# Side-chain changes in a nanobody designed against ribosomal protein uL14

The starting design was a 122-residue nanobody (VHH) directed at uL14, a protein of the large ribosomal subunit. All structures and binding outcomes described here were computed, and none was measured.

Target sequence: MIQRQTYLNVADNSGAKKVQVIGIPYAPRKYATLRDVVTVTVKEALPQGNAKKGKIYRAIIVRTAKEVRRPDGSYIKFDDNACVLLNQYGEPLGTRVLGPIAREVRNKGFTKIASLAPEVV

Starting nanobody: QVQLQESGGGLVQPGGSLRLSCAASGFTSFILEGSWVRQAPGEGREWVSRIIYLTGSTYYADSVKGRFTIARDNVKNTLYLLMDSLKSDDTAVYYCARLTFNPATDRGILYWGQGTQVTVSS

Backbone model:
Amino acid sequence: MIQRQTYLNVADNSGAKKVQVIGIPYAPRKYATLRDVVTVTVKEALPQGNAKKGKIYRAIIVRTAKEVRRPDGSYIKFDDNACVLLNQYGEPLGTRVLGPIAREVRNKGFTKIASLAPEVV
Amino acid sequence: QVQLQESGGGLVQPGGSLRLSCAASGFTSFILEGSWVRQAPGEGREWVSRIIYLTGSTYYADSVKGRFTIARDNVKNTLYLLMDSLKSDDTAVYYCARLTFNPATDRGILYWGQGTQVTVSS
């Protein structure tokens, strides 16, 4: 379950490794799931990466460890909770997405992010 | 200091084309939407077009649909309005606007440019 203070892995090559959720826009929702955009702060980052430790970014959730039900009755879950960081224009901050992402991200219209991923499941 | 500056307006014949540009500087906030709004002499402001930055989705007023295209160039931090098949009714001052988001306050802020004149003379 993804909520405020939850840590997320970063599934891109922006240089950030771990982020913490500090806001879930369009309150009053307590929880975020696949394809949701959240506000995060970078907690762990490579020194020379585009993403800077302590800085605030928007991030889209691309993997969740909790099961998400699909309209056909099937479920999807991943081994972790992961996100892709966005720049101020809403574009991916990095140039590649690392590992699989949920197809809900593509289906919501985030086709640029999906095109950078090696696998959409 | 946040600034939006429109350019590309001018005098054009009916059926002609123009490209308006809106260069932005000083923005540190997240950008939610870019839009174009116009104001003809003696009238109120009429929204023309809008783009949602997160998804790239575009929207148009019925009066311009099929003739105008909103676009962005994020490298140049610039919003465009490509206007084709211009009519005398399109004569107006065109303003760009940018809706931003402050993550610390969860609040949107709308910024406006100073406008550029478009005149379609028959």
């Amino acid at each position: 379950m993804i909520q405020r203070q939850t840590y997320l892995n970063v599934a891109d090559n922006s240089g950030a490794k771990k982020v913490q959720v500090i806001g879930i826009p369009y309150a009053p929702r307590k929880y975020a799931t696949l394809r949701d955009v959240v506000t995060v702060t970078v907690k762990e980052a490579l020194p020379q990466g585009n993403a800077k430790k302590g800085k605030i970014y928007r991030a889209i959730i691309v993997r969740t460890a909790k099961e998400v039900r699909r309209p056909d009755g099937s479920y999807i879950k991943f081994d972790d909770n992961a996100c892709v960081l966005l720049n101020q224009y809403g574009e991916p901050l990095g140039t590649r997405v690392l590992g699989p992402i949920a197809r809900e991200v593509r289906n919501k219209g985030f086709t640029k992010i999906a095109s950078l991923a090696p696998e959409v499941v | 200091q946040v600034q939006l500056q429109e350019s590309g307006g001018g005098l054009v014949q009916p059926g002609g084309s123009l490209r308006l540009s809106c260069a932005a500087s000083g923005f540190t906030s997240f950008i939610l939407e870019g839009s174009w709004v116009r104001q003809a002499p003696g009238e109120g402001r009429e929204w023309v077009s809008r783009i949602i930055y997160l998804t790239g989705s575009t929207y148009y007023a019925d009066s311009v649909k099929g003739r105008f295209t909103i676009a962005r160039d994020n490298v140049k931090n610039t919003l465009y309005l490509l206007m084709d098949s211009l009519k005398s009714d399109d004569t107006a001052v065109y303003y760009c606007a940018r809706l931003t988001f402050n993550p610390a306050t969860d609040r949107g802020i709308l910024y406006w440019g100073q406008g550029t004149q478009v005149t379609v003379s028959s």

Residues are numbered sequentially along each chain, without an antibody numbering scheme.

The modelled nanobody sat across a patch of strands and an adjoining loop. In CDR1, F30 lay against target I56, Y57, R58 and Q88, while the backbone of I31 hydrogen-bonded to target R58 and to the backbone of Q88. Target Y89 was surrounded by binder I31, Y53, N74 and N77, and framework residues R72 and N74 hydrogen-bonded to its backbone and to target E91, respectively. In CDR2, L54 rested on target V37 and F110, with T55 also against F110. From CDR3, P103 met target T39 and I56.

This design was the first baseline, the best design so far from which each candidate was made and against which it was compared.

## 1. F27Y and F30R

Together, F27Y and F30R were predicted to weaken binding greatly. Binder F27 had only grazed target Q88, whereas F30 had covered I56, Y57, R58 and Q88. The candidate could not be placed reliably on the target. An arginine beside target R58 may have been repelled, but the effects of the two mutations could not be separated.

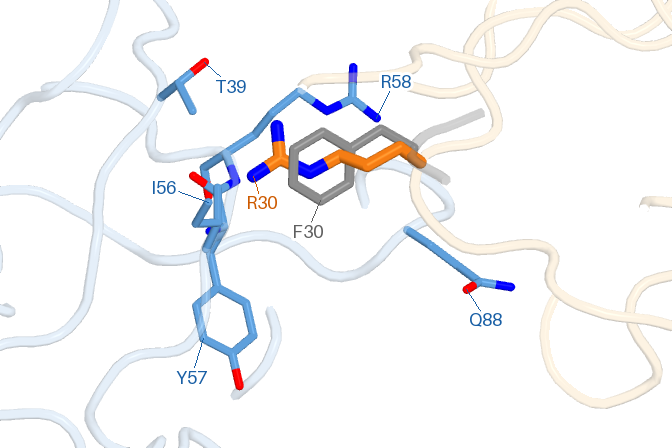
F30R laid onto the baseline pose, with the old side chain in gray, the new one in orange, and target T39, I56, Y57, R58 and Q88 in blue. Only one of the repeated predictions is pictured each time, with dashes for its possible hydrogen bonds; the description keeps to bonds found in a majority of the models.

## 2. P103L

P103L gave a poorer predicted binder and was dropped. The proline had rested on target T39 and I56, and with leucine there was no dependable pose to inspect. Proline restricts the backbone, so losing it may have loosened CDR3 in this sequence background.

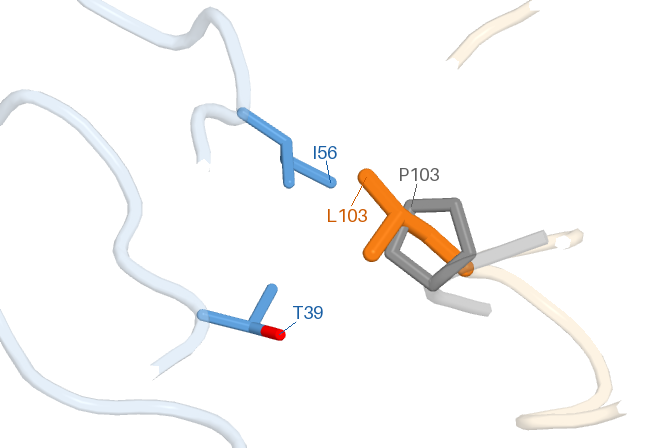
P103L beside target T39 and I56.

## 3. F30D

Computed binding went down with F30D. A carboxylate might seem a natural partner for target R58, but the phenylalanine had also lain against I56, Y57 and Q88, and no convincing pose replaced that arrangement. A short, charged side chain probably could not stand in for the broad face of the ring.

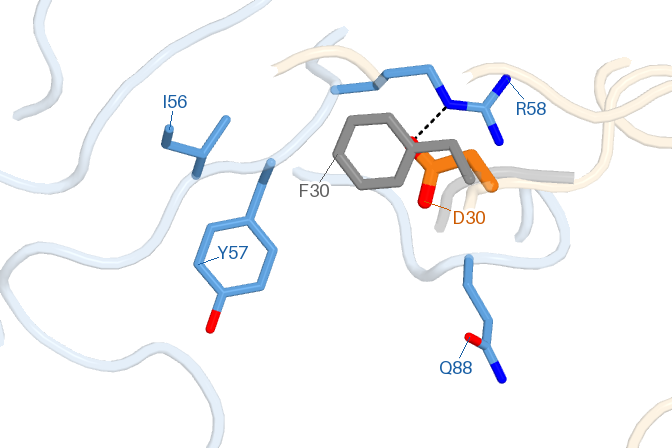
F30D with target I56, Y57, R58 and Q88.

## 4. Y53W

Y53W made a much poorer predicted binder. Binder Y53 had leaned on target Y89, while the tryptophan candidate had no well-defined placement. Although still aromatic, the larger indole may have been a bad fit among the side chains gathered around Y89.

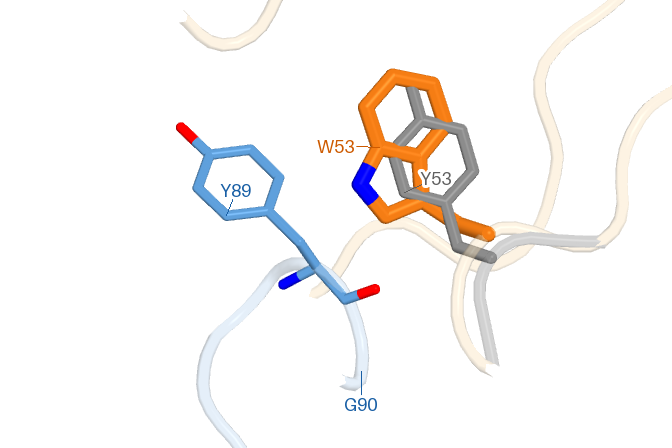
Y53W laid onto the baseline pose, near target Y89 and G90.

## 5. S29D

S29D was predicted to strengthen binding and entered the baseline. The serine had made only glancing contact with target Q88. Afterward, binder D29 and nearby F27 each formed a backbone hydrogen bond with Q88. Because these bonds involved the main chain, the aspartate may have helped by settling CDR1 into a suitable shape.

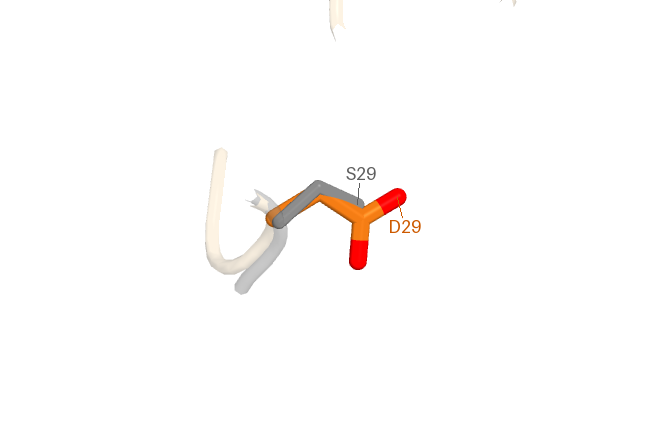
S29D, with no target residue near enough to be drawn.

## 6. F101E and P103L

With F101E and P103L combined, computed binding rose, and both were carried forward. Binder position 101 exchanged a nonpolar contact with target P25 for a salt bridge to R58. L103 lay along target I56, Y57 and R58, where proline had met T39 and I56. Binder F30 also shifted from target I56 and Y57 toward N87, Q88 and G90.

P103L alone had hurt an earlier baseline, so its effect may depend on its neighbors. Plausibly the pair worked together, with glutamate matching the charge of target R58 and leucine covering the strand that F30 had partly vacated.

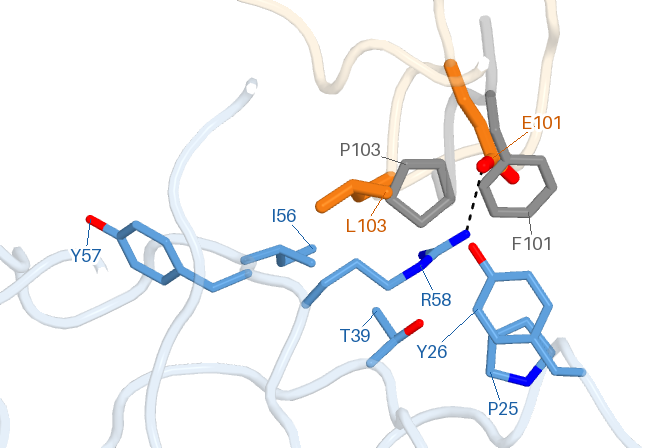
F101E and P103L among target P25, Y26, T39, I56, Y57 and R58.

## 7. I31T

I31T was predicted to weaken binding. Threonine preserved the main-chain hydrogen bond with target Q88 but lost the isoleucine's packing against Q88 and Y89. The bond from binder D29 to Q88 also disappeared. The larger hydrophobic side chain appeared both to fill space against the target loop and to steady CDR1, and it stayed.

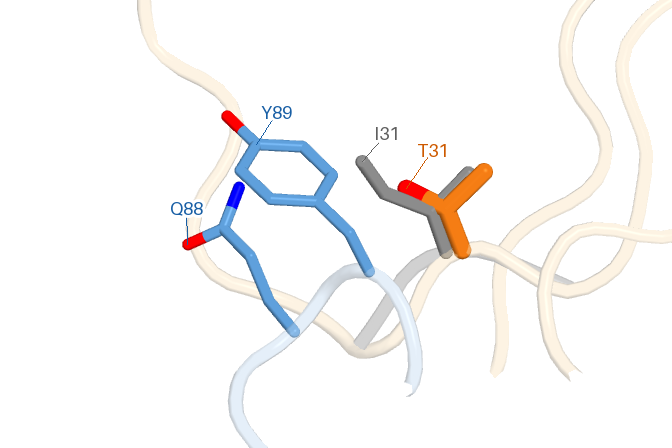
I31T next to target Q88 and Y89.

## 8. Y53T

Computed binding fell with Y53T. Threonine still touched target Y89, as tyrosine had, so the loss was not a matter of changing partners. A small side chain probably offered Y89 less surface than an aromatic ring did.

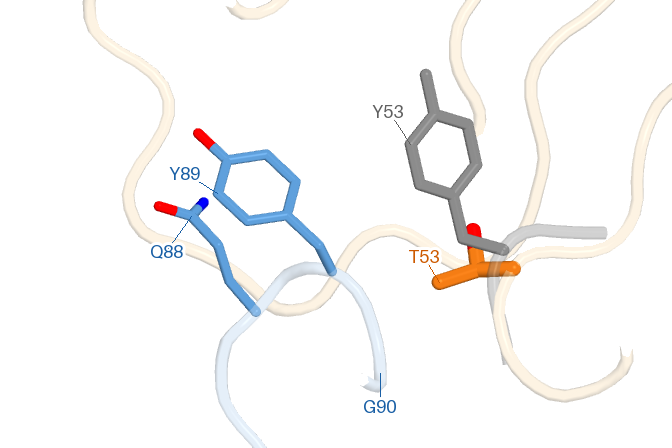
Y53T with target Q88, Y89 and G90.

## 9. I109T

I109T produced a better predicted binder, which became the baseline. Neither side chain at this CDR3 position made lasting contact with the target, and the only change elsewhere was that binder L54 stopped touching target Y26. The contacts did not explain the gain, though an indirect effect on CDR3 was possible.

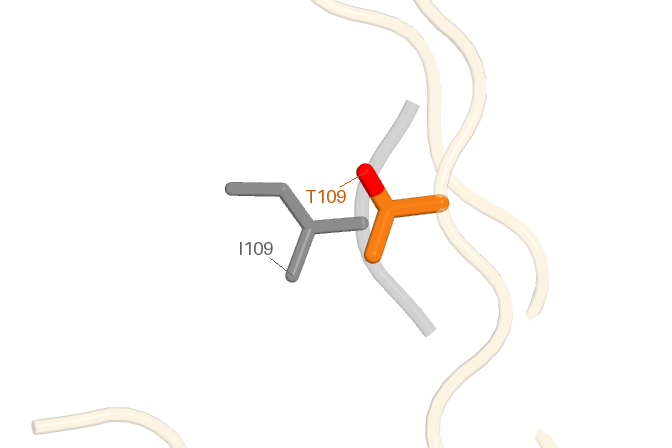
I109T, with no target residue within drawing range.

## 10. D29N and L54D

Pairing D29N with L54D sent computed binding sharply down. In the baseline, binder D29 had made a backbone hydrogen bond with target Q88, and L54 had rested on target F110. The candidate gave no trustworthy pose. Burying a carboxylate against a phenyl ring is generally costly, which made L54D a plausible cause, but removing the charge at position 29 could also have contributed.

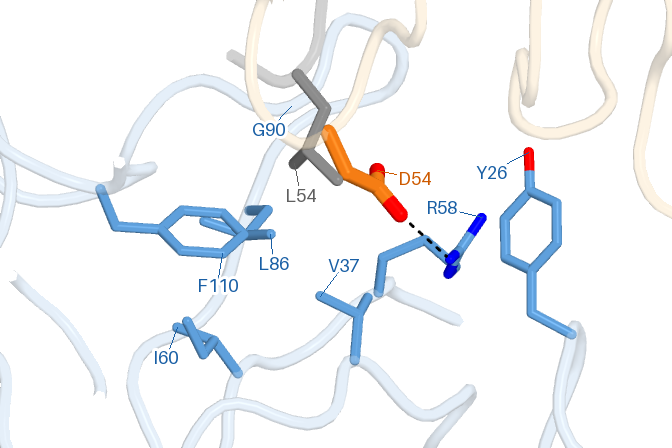
L54D amid target Y26, V37, R58, I60, L86, G90 and F110.

## 11. T28S

T28S left predicted binding essentially unchanged, and the baseline kept its threonine. Both side chains merely brushed target Q88. The methyl group that distinguishes them seemed to have little to do at this interface.

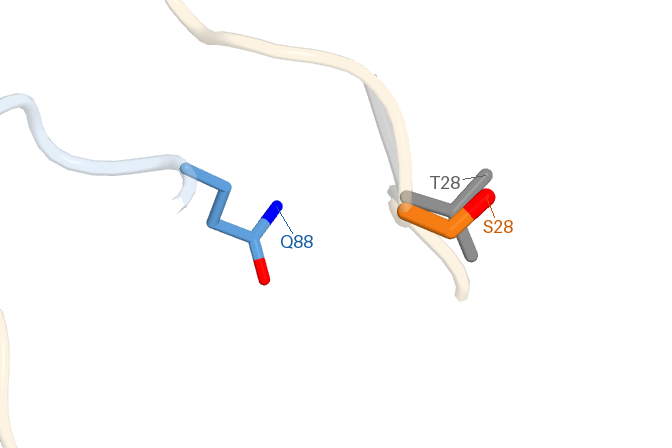
T28S near target Q88.

## 12. Y53L

Y53L was predicted to weaken binding severely. The tyrosine's contact with target Y89 gave way to a complex that could not be modelled with confidence. Tryptophan, threonine and leucine had now all fared worse here, with threonine, the smallest, suffering least against its baseline. Neither bulk nor hydrophobicity alone accounted for that pattern, which suggested a preference for tyrosine's particular shape and perhaps its hydroxyl.

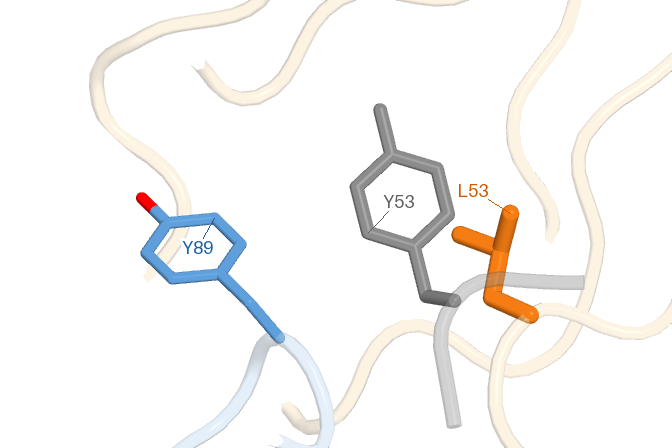
Y53L beside target Y89.

## 13. T55D

Computed binding held about steady with T55D, which was not adopted. Binder T55 had only skimmed target G109 and F110 in this baseline, and the aspartate made no persistent contact. The charge was probably tolerated because it could remain in solvent at the rim of the interface.

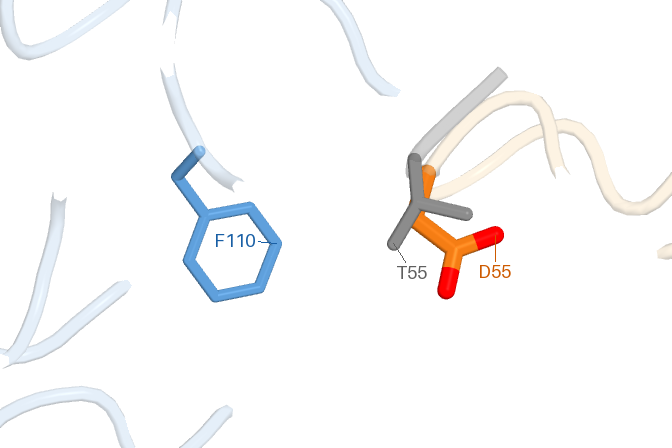
T55D near target F110.

## 14. E101Y

E101Y yielded a far poorer predicted binder. Tyrosine still lay against target R58 but could not form the glutamate's salt bridge. Binder I31 also lost its packing against target Q88, and new contacts from binder L54 to target V37 and from T55 to F110 did not compensate. Pairing with the charge of R58 appeared to matter more than simply covering its surface.

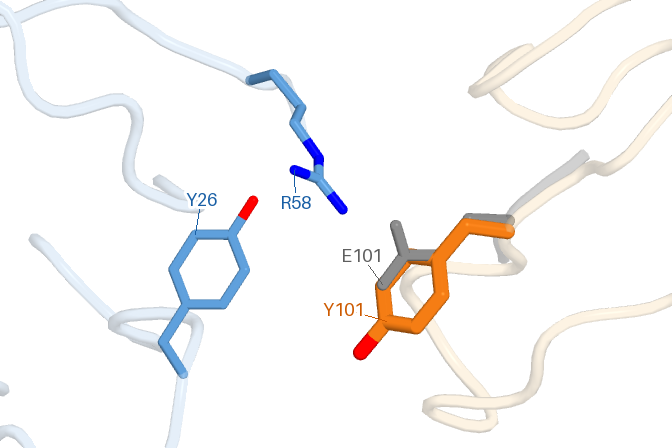
E101Y with target Y26 and R58.

## 15. L103W

Computed binding dropped steeply with L103W. Leucine had run along target I56, Y57 and R58, whereas tryptophan kept only I56 of these and reached to I22. Binder F30 moved back onto target Y57, leaving N87, Q88 and G90, while binder L54 picked up V37. The indole seemed too large for the leucine's place, and the disturbance apparently spread to CDR1.

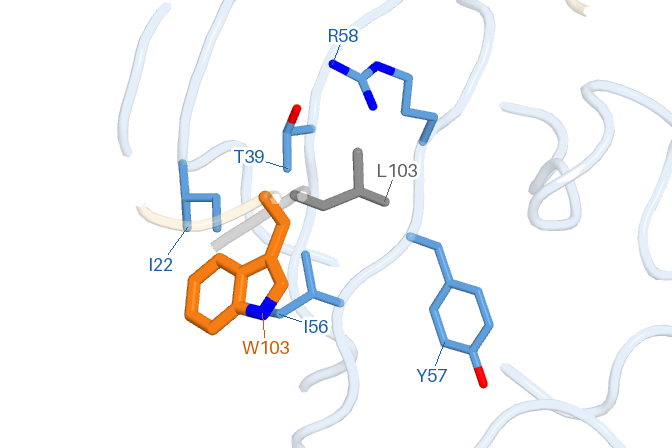
L103W among target I22, T39, I56, Y57 and R58.

## 16. G108R

G108R was predicted to strengthen binding and was kept. Neither glycine nor arginine at this CDR3 position engaged the target consistently, so the contacts offered no explanation. Replacing glycine narrows the conformations open to a loop, which may have helped, but that remained conjecture.

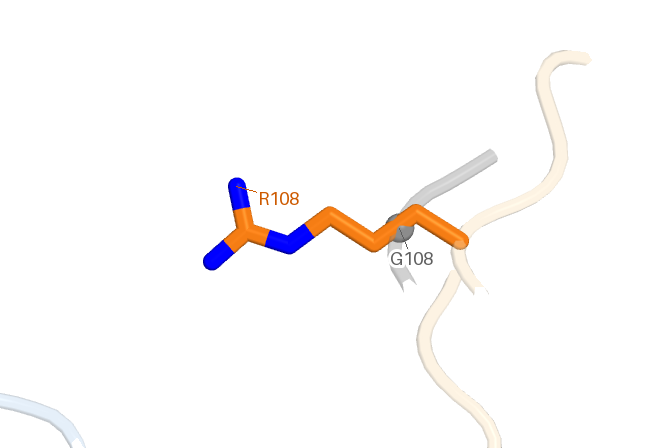
G108R, with no target residue close enough to show.

## 17. E101Y

On the baseline that now carried R108, E101Y again lowered computed binding greatly. This time the tyrosine settled on target P25, as the original phenylalanine had. The salt bridge to target R58 was gone, and binder L103 lost R58 while gaining T39. Binder F30 lost target G90, and L54 gained V37. The tyrosine had found different partners in the two E101Y candidates, so the missing charge pair was the likeliest common cause.

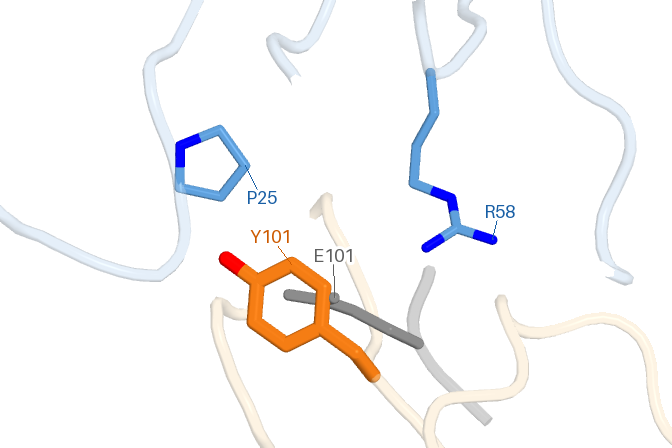
E101Y with target P25 and R58.

## The best design and what the target favors

The best design was candidate 16, which carried S29D, F101E, P103L, G108R and I109T. It was a far better predicted binder than the start, and its interface was modelled with confidence.

Final nanobody: QVQLQESGGGLVQPGGSLRLSCAASGFTDFILEGSWVRQAPGEGREWVSRIIYLTGSTYYADSVKGRFTIARDNVKNTLYLLMDSLKSDDTAVYYCARLTENLATDRRTLYWGQGTQVTVSS

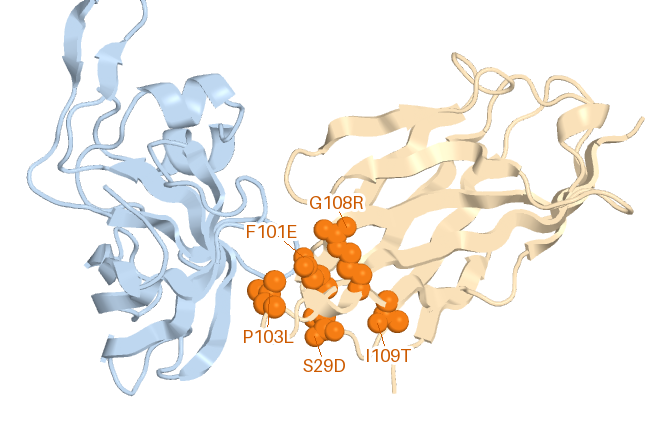
The whole final complex, with the target in pale blue, the binder in pale orange and the side chains that differ from the start as orange spheres.

The predictions favored a close grip on the target loop bearing Q88 and Y89. Binder F27, D29 and I31 made backbone hydrogen bonds with Q88, and aspartate was preferred to serine at position 29. Packing there was best served by an aromatic ring at binder position 30, hydrophobic isoleucine at 31 and tyrosine at 53. Framework N74 and N77 added hydrogen bonds to target E91 and Y89, respectively, although neither was varied. Binder L54 supplied a nonpolar partner for target F110.

On the neighboring strand, the predictions favored glutamate at binder position 101 to pair with target R58, accompanied by a medium-sized leucine at 103 along I56, Y57 and R58. They also favored binder R108 and T109, for reasons the contacts did not reveal, while peripheral positions 28 and 55 tolerated the mutations tried.

The models argued against a charge at binder position 30, a smaller polar residue at 31, the replacements tried for Y53, an aromatic in place of E101 and extra bulk at 103. An acid at 54 was also suspect, though it was tested only alongside another mutation.